# Substitutions in a nanobody against dephospho-CoA kinase

The starting design is a 115-residue nanobody that sits mainly against helices of dephospho-CoA kinase from Actinomycetota. All structures and binding changes here are computed predictions, not observations.

Target: MFVAGLTGGIGSGKTTFASLLAERGAQIIDADALGRNALRPDQPTWHSVVGQFGDAILQANSLDIDRKRLAAIVFSEPNKLAALNAIVHPVIIKGIADHLERLANTGEIVVLDAALIAELGLEASLDALIAVTAANRVRKERLQRARDMDPLDIEARMNAQMDPEEVAARADIVVRNDGTFEDLVTEADRVWAELEELRDSKQPS

Starting design: QLQLVESGGGLVQAGGSMRLSCAASRNIFLYYMGWHRQAPGKQRELVAKIGNDGTDYADSVKGRFTISRDNTKNTVYLQMNSLKVEDTAVYYCAARHFGGREPYWGQGTQVTVSS

Structure prediction before any mutation:
Amino acid sequence: MFVAGLTGGIGSGKTTFASLLAERGAQIIDADALGRNALRPDQPTWHSVVGQFGDAILQANSLDIDRKRLAAIVFSEPNKLAALNAIVHPVIIKGIADHLERLANTGEIVVLDAALIAELGLEASLDALIAVTAANRVRKERLQRARDMDPLDIEARMNAQMDPEEVAARADIVVRNDGTFEDLVTEADRVWAELEELRDSKQPS
Amino acid sequence: QLQLVESGGGLVQAGGSMRLSCAASRNIFLYYMGWHRQAPGKQRELVAKIGNDGTDYADSVKGRFTISRDNTKNTVYLQMNSLKVEDTAVYYCAARHFGGREPYWGQGTQVTVSS
Repeated sequence: MFVAGLTGGIGSGKTTFASLLAERGAQIIDADALGRNALRPDQPTWHSVVGQFGDAILQANSLDIDRKRLAAIVFSEPNKLAALNAIVHPVIIKGIADHLERLANTGEIVVLDAALIAELGLEASLDALIAVTAANRVRKERLQRARDMDPLDIEARMNAQMDPEEVAARADIVVRNDGTFEDLVTEADRVWAELEELRDSKQPS
Repeated sequence: QLQLVESGGGLVQAGGSMRLSCAASRNIFLYYMGWHRQAPGKQRELVAKIGNDGTDYADSVKGRFTISRDNTKNTVYLQMNSLKVEDTAVYYCAARHFGGREPYWGQGTQVTVSS
């Protein structure tokens, strides 16, 4: 098994790039799906989160947690964010661990969110780091086209993130997504070949 | 990087019980944890292994030994019941990352079972 971390700022095209690697055979651990599943109303974690933050975090006339409202509550509130993470991180870690254990003795290439891995203190599990970058102008244009994002939220989220050039400097593989989708497909072919070479150069234990 | 420290070994009478502990210096979430033993003049053998969802035991200890883990304390335990003289060995804690890297070993703890 070879484990690659994937990082990229909001609007970089990280999720699209992950999908292109999946089409080539990558095993994707979807960190956002793990978080969503942990917060479903039938989960023990849901009860703990609602108990911590109150039912004001629920969607109108629903047991579903409003993730945007919860994120806003913990934004710039270190103690509230720490309380949320203490509840949710153990379940996310178990999901990652179960997936990696299933693949442990395989030749599979696994791709997972590098920022999440760092947040969980699991960086030692990464064999390589992939950074997907795009110019700030390109990122803003992409996010403004999405009806999900208000321009003020876009600016705030981009400003809260680490400098893309600093992230790229730490990565083993850099993908610059400033062009067309076809350019990104070409990058996916290049990166997949690099990952296969890095996997093949890793000594079996 | 990962340090493993065993404790709980010593002298016990046959038929008795003992619990070994292994403290890890960092989180163990992504590791197979295990106990191995080495009797004088014998090769080191697997006693018990634990992942997140499963356990595996040597045939010689099945039904007598139980491995468990507490990931919040970064600790692995071996509960040894109905001990036999043949269980006398140095017991080693082991950790192997799911990525198939080289295992980490503790220094070992002596278990001596007397008749």

Numbering is sequential along each chain, with no antibody scheme. The binder's Phe29 and Leu30 (CDR1) and Phe98 (CDR3) cover a hydrophobic patch formed by target Ile93, Ala97, Leu100 and Leu122. CDR2 meets the charged Lys94 and Glu101 beside it, while CDR3 also reaches target Ser125, Asp127 and Lys202. Each variant is made from the parent sequence, meaning the best design so far.

## F98G and G99E

Swapping in F98G and G99E is predicted to leave a weaker binder. In the parent, Phe98 rests against target Ala97, Leu100 and Glu101, and the Gly99 backbone hydrogen-bonds to target Lys202. The variant has no reliable pose. Losing the ring plausibly uncovers nonpolar surface, though Glu99 may share the blame.

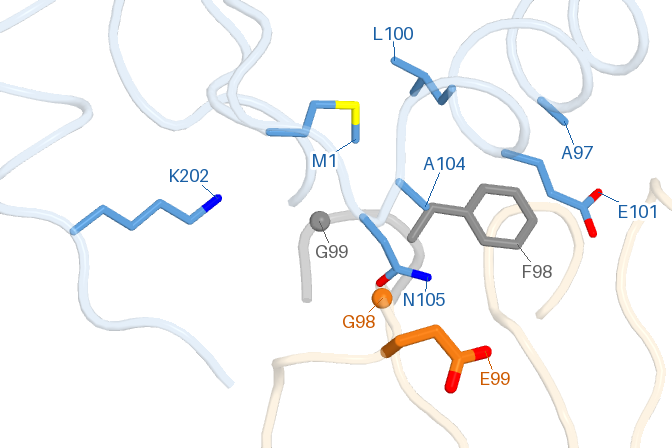
F98G and G99E on the parent pose near target Leu100 and Lys202, with old side chains gray, new ones orange and target residues blue. Here and below, any dashes link polar atoms that lie close in one sampled model; the description keeps to bonds found in a majority of the models.

## G100E and R101Y

Our model suggests that G100E with R101Y hinders recognition of the target. The binder's Gly100 grazes target Pro204, while its Arg101 forms a salt bridge with Asp127 and hydrogen-bonds to the Ala124 backbone. Tyrosine cannot keep that charge pairing, a possible cost, but the variant's placement is too uncertain to show new contacts.

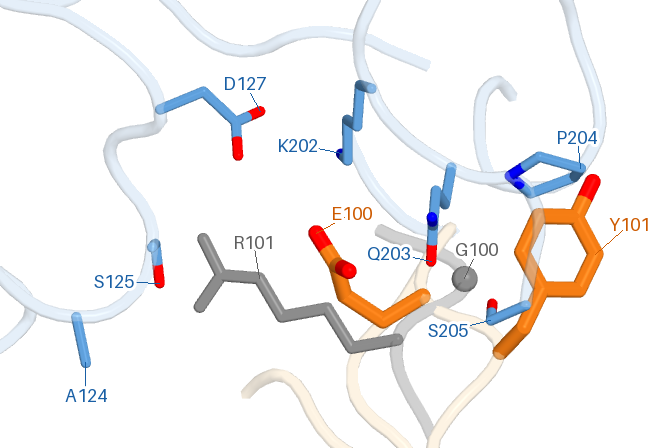
G100E and R101Y on the parent pose near target Ala124, Asp127 and Pro204.

## L30W and D53H

Entry for L30W with D53H: a predicted regression from the parent sequence. Leu30 fits among target Ala97, Leu100 and Leu122, and Asp53 pairs with target Lys94. The variant does not settle into a clear position. Tryptophan may be too bulky here, and histidine gives up the salt bridge.

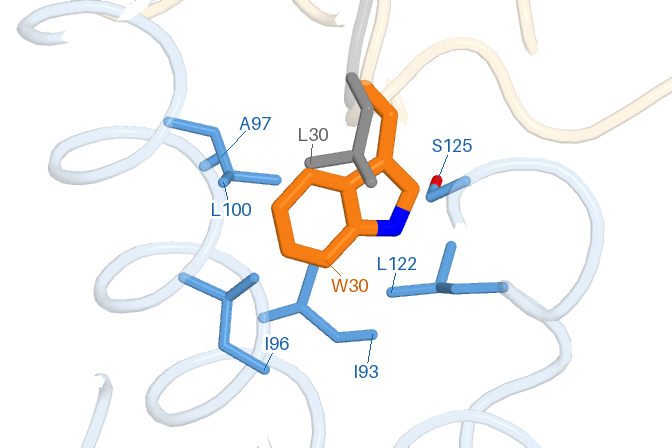
L30W on the parent pose among target Ala97, Leu100 and Leu122.

## Y32E and E102A

By the model's reckoning, the Y32E and E102A variant is a weaker binder than the parent sequence. Tyr32 lies against target Glu101 and Ala104, whereas binder Glu102 has no lasting contact. No dependable pose emerges, but trading a ring for a carboxylate beside Glu101 could both remove packing and add repulsion.

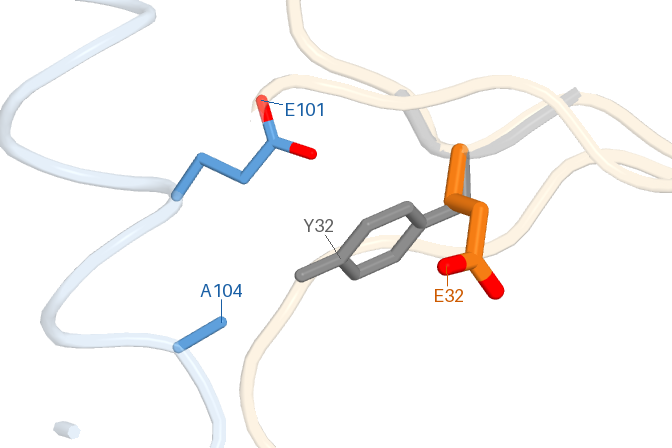
Y32E on the parent pose beside target Glu101 and Ala104.

## F29N and H97T

F29N with H97T probably tightens binding, according to the prediction, and this variant becomes the parent sequence. Asn29 keeps phenylalanine's contact with target Ile93, while Thr97 loses histidine's hydrogen bond and packing with target Ser125. The binder's Asn27 moves its hydrogen bond from the target's Gly121 backbone to that of Leu120 and now touches Leu122. CDR1 may be seating better, but neither substitution can be credited alone.

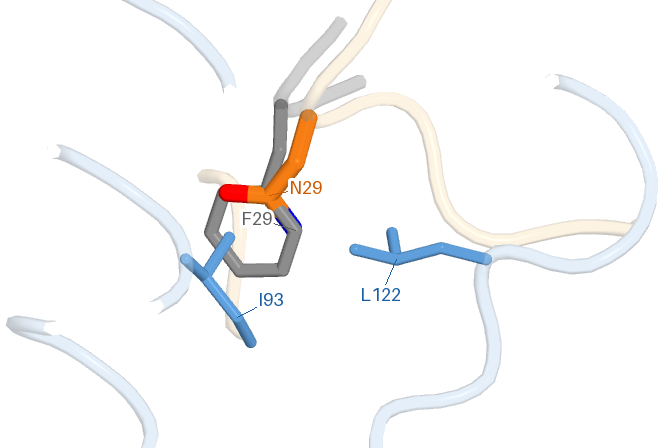
F29N beside target Ile93 and Leu122.

## Y32K and N52R

Introducing Y32K and N52R is expected to give a much weaker binder. In the current parent, Tyr32 leans on target Glu101, and Asn52 touches target Ala97 while hydrogen-bonding to Asp98 and, through its backbone, Glu101. The variant cannot be placed reliably. Positive charges might seem suited to these acids, yet they apparently cannot replace the existing fit.

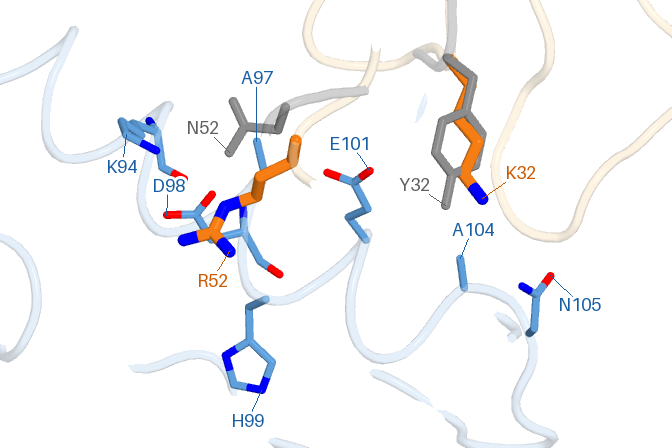
Y32K and N52R on the parent pose near target Asp98 and Glu101.

## L30F and R101K

The model suggests that L30F with R101K greatly enhances recognition, and both are carried forward. Phe30 keeps leucine's contacts with target Ile96, Ala97 and Leu122, gives up Leu100 and Ser125, and reaches Ile93. A flat ring may suit this end of the patch. Arg101, by now only brushing target Gln203 and Pro204, becomes a lysine that hydrogen-bonds to the Lys202 backbone, which could also help. Binder Asn27 loses its contact with Leu122.

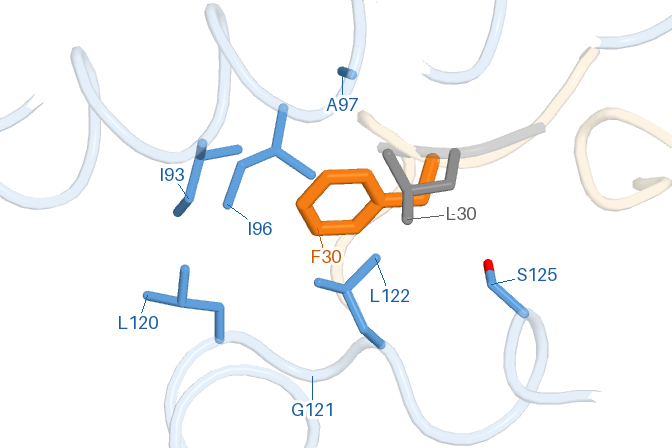
L30F among target Ile93, Ile96, Ala97 and Leu122.

## Y32R and K101R

Entry for Y32R with K101R: a large computed regression from the parent sequence. The substitutions replace the ring on target Glu101 and the lysine bonded to target Lys202, and no trustworthy pose results. The earlier losses involving Tyr32 make its replacement the likelier cause.

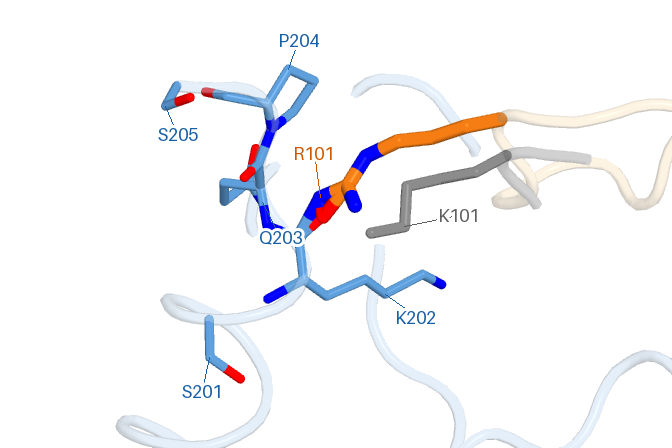
K101R near target Lys202, Gln203 and Pro204.

## N52L and D53Y

As modelled, the N52L and D53Y variant binds far more weakly than the parent sequence. The Asn52 backbone bonds to target Glu101, and Asp53 sits near the like charges of target Asp98 and Glu101. Removing that charge could bring relief, but two more hydrophobic side chains may suit this polar edge poorly. Their contacts are unresolved.

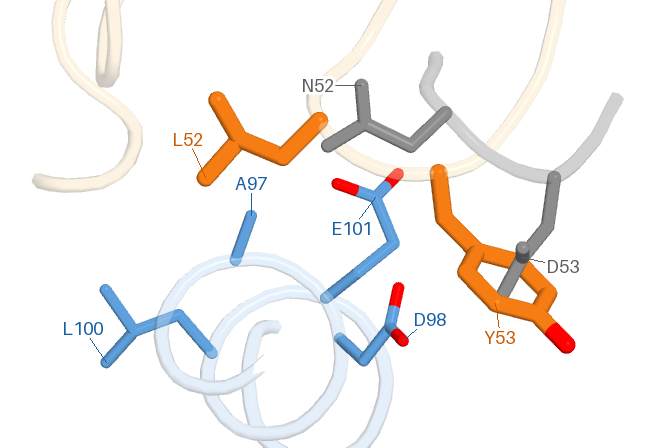
N52L and D53Y near target Asp98 and Glu101.

## N29D and F30L

N29D with F30L probably loosens binding, by the model's estimate. Asp29 still touches target Ile93, but Leu30 loses that residue and returns to target Leu100 and Ser125. Binder Asn27 regains target Leu122, while binder Thr97 loses a contact it has in the parent with target Ala124. This fits a preference for phenylalanine at position 30, although a new charge beside Ile93 may also cost something.

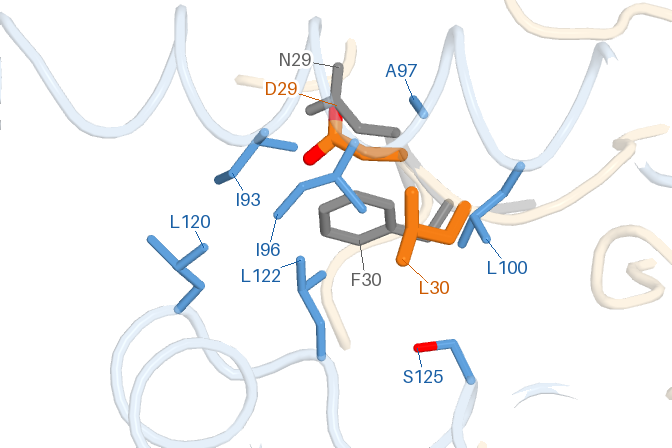
N29D and F30L among target Ile93, Leu100 and Leu122.

## G54K and K101R

Swapping in G54K and K101R is predicted to leave a stronger binder, which becomes the parent sequence. Neither glycine nor lysine at position 54 holds a target contact. Arg101 lies against target Pro204 in place of lysine's bond to Lys202. In CDR2, Asn52 gains a hydrogen bond to target Asp98, and Asp53 is no longer close to target Glu101, so the benefit may be indirect. Arginine is evidently tolerated at 101, which casts further suspicion on Y32R in the earlier pairing.

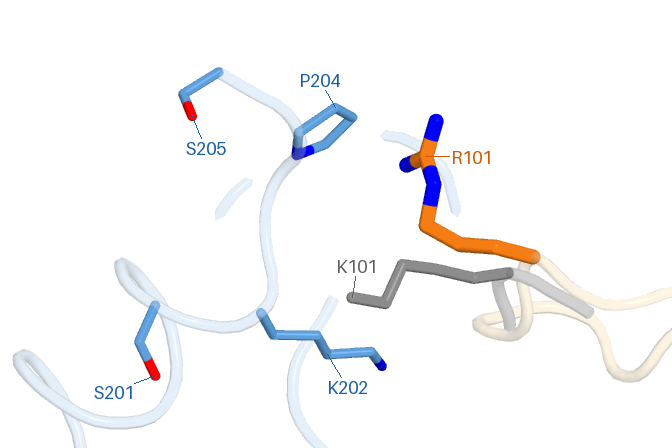
K101R beside target Lys202 and Pro204.

## F30V and N52K

Our model suggests that F30V with N52K severely hinders recognition. In the parent, Phe30 spans the hydrophobic patch and Asn52 bonds to target Asp98 and Glu101. The variant finds no convincing pose. Valine is perhaps too short for the patch, and lysine too long to reproduce asparagine's geometry.

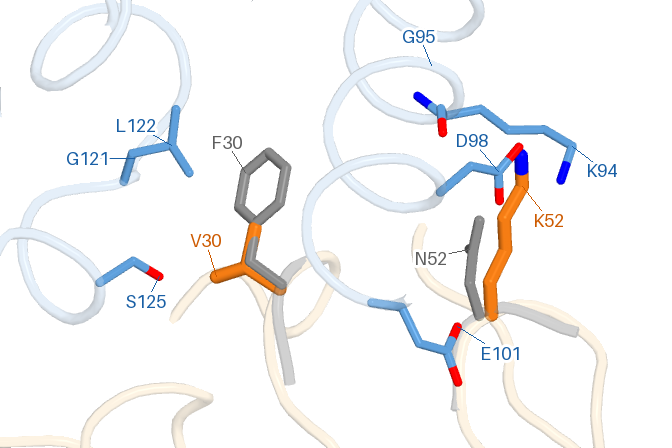
F30V and N52K on the parent pose near target Asp98, Glu101 and Leu122.

## N29L and Y32R

Entry for N29L with Y32R: a steep predicted drop from the parent sequence. Asn29 touches target Ile93 and Tyr32 touches target Glu101, but their replacements cannot be located with confidence. Leucine is chemically reasonable beside isoleucine, so losing tyrosine again seems the likelier problem.

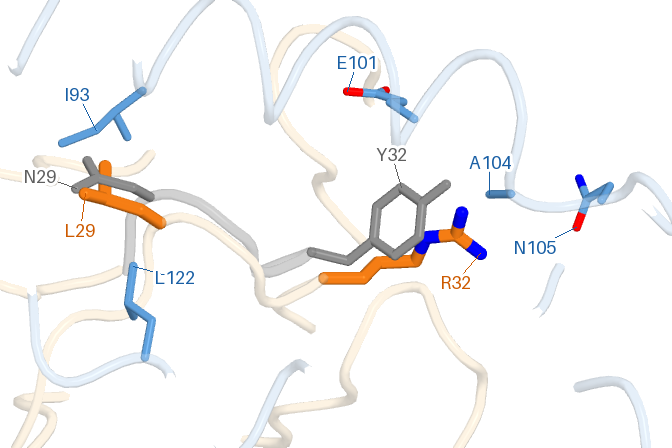
N29L and Y32R near target Ile93 and Glu101.

## Y32R and F98R

By the model's reckoning, the Y32R and F98R variant is a much weaker binder than the parent sequence. Both original rings press on target Glu101, and Phe98 also covers target Ala97 and Leu100. With arginines, the pose is uncertain. Packing around this glutamate appears to matter more than offering it an opposite charge.

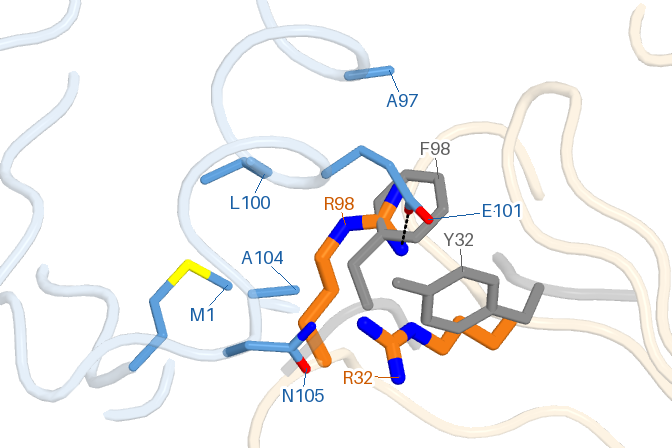
Y32R and F98R around target Ala97, Leu100 and Glu101.

## G51K and G99R

G51K with G99R is expected to leave the binder holding the target far less tightly. Gly51 just reaches target Glu101, and the Gly99 backbone bonds to target Lys202. The variant has no well-defined placement. Long side chains may crowd these sites or distort the loops, and Arg99 could repel Lys202.

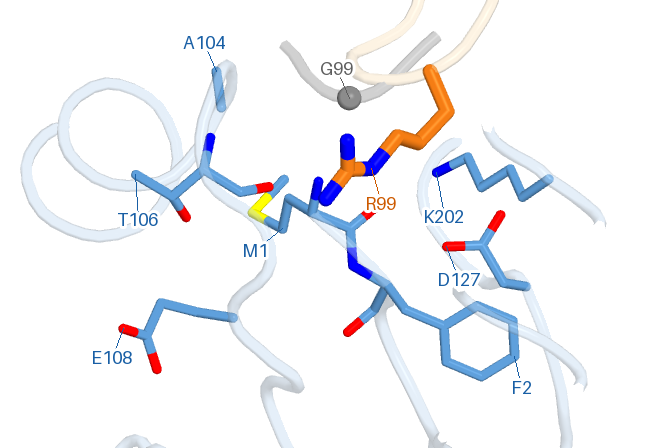
G99R on the parent pose near target Met1, Asp127 and Lys202.

## F30K and Y31L

Introducing F30K and Y31L is predicted to weaken binding greatly. Phe30 sits among target Ile93, Ile96, Ala97 and Leu122, while Tyr31 only skims target Ala124. The new contacts cannot be assigned, but a charge in the hydrophobic patch is the more plausible penalty.

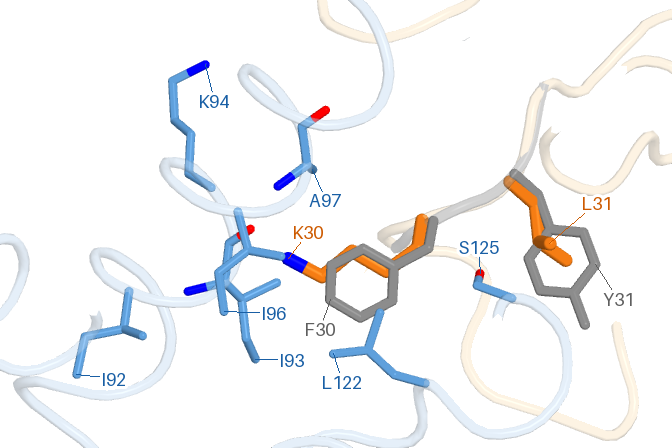
F30K and Y31L on the parent pose near target Ile93, Ile96 and Leu122.

## The resulting design and the target's preferences

The best design carries F29N, L30F, G54K and H97T, with position 101 back at arginine. It ranks far above the start in the predictions, and its interface is modelled with confidence.

Final design: QLQLVESGGGLVQAGGSMRLSCAASRNINFYYMGWHRQAPGKQRELVAKIGNDKTDYADSVKGRFTISRDNTKNTVYLQMNSLKVEDTAVYYCAARTFGGREPYWGQGTQVTVSS

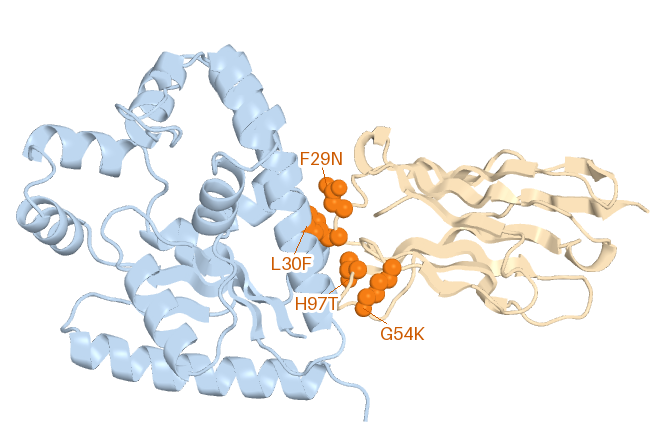
The whole final complex, with the target pale blue, the binder pale orange and side chains that differ from the start as orange spheres.

The predictions favor an aromatic core on the binder: Phe30 against target Ile93, Ile96, Ala97 and Leu122, Phe98 over Ala97, Leu100 and Glu101, and Tyr32 on Glu101. Around it they favor compact polar residues, with Asn29 on target Ile93, Thr97 on target Ala124, Asn52 bonded to target Asp98 and Glu101, and Asp53 paired with target Lys94. Gly99 offers its backbone to target Lys202, and peripheral positions 54 and 101 accept positive charge.

They disfavor variants that replace Tyr32 or Phe98, put a smaller, bulkier or charged residue in place of Phe30, exchange Asn52 for a basic or hydrophobic residue, or add charged side chains at Gly51 or Gly99. Because every variant changes two residues, each single-position preference is an inference.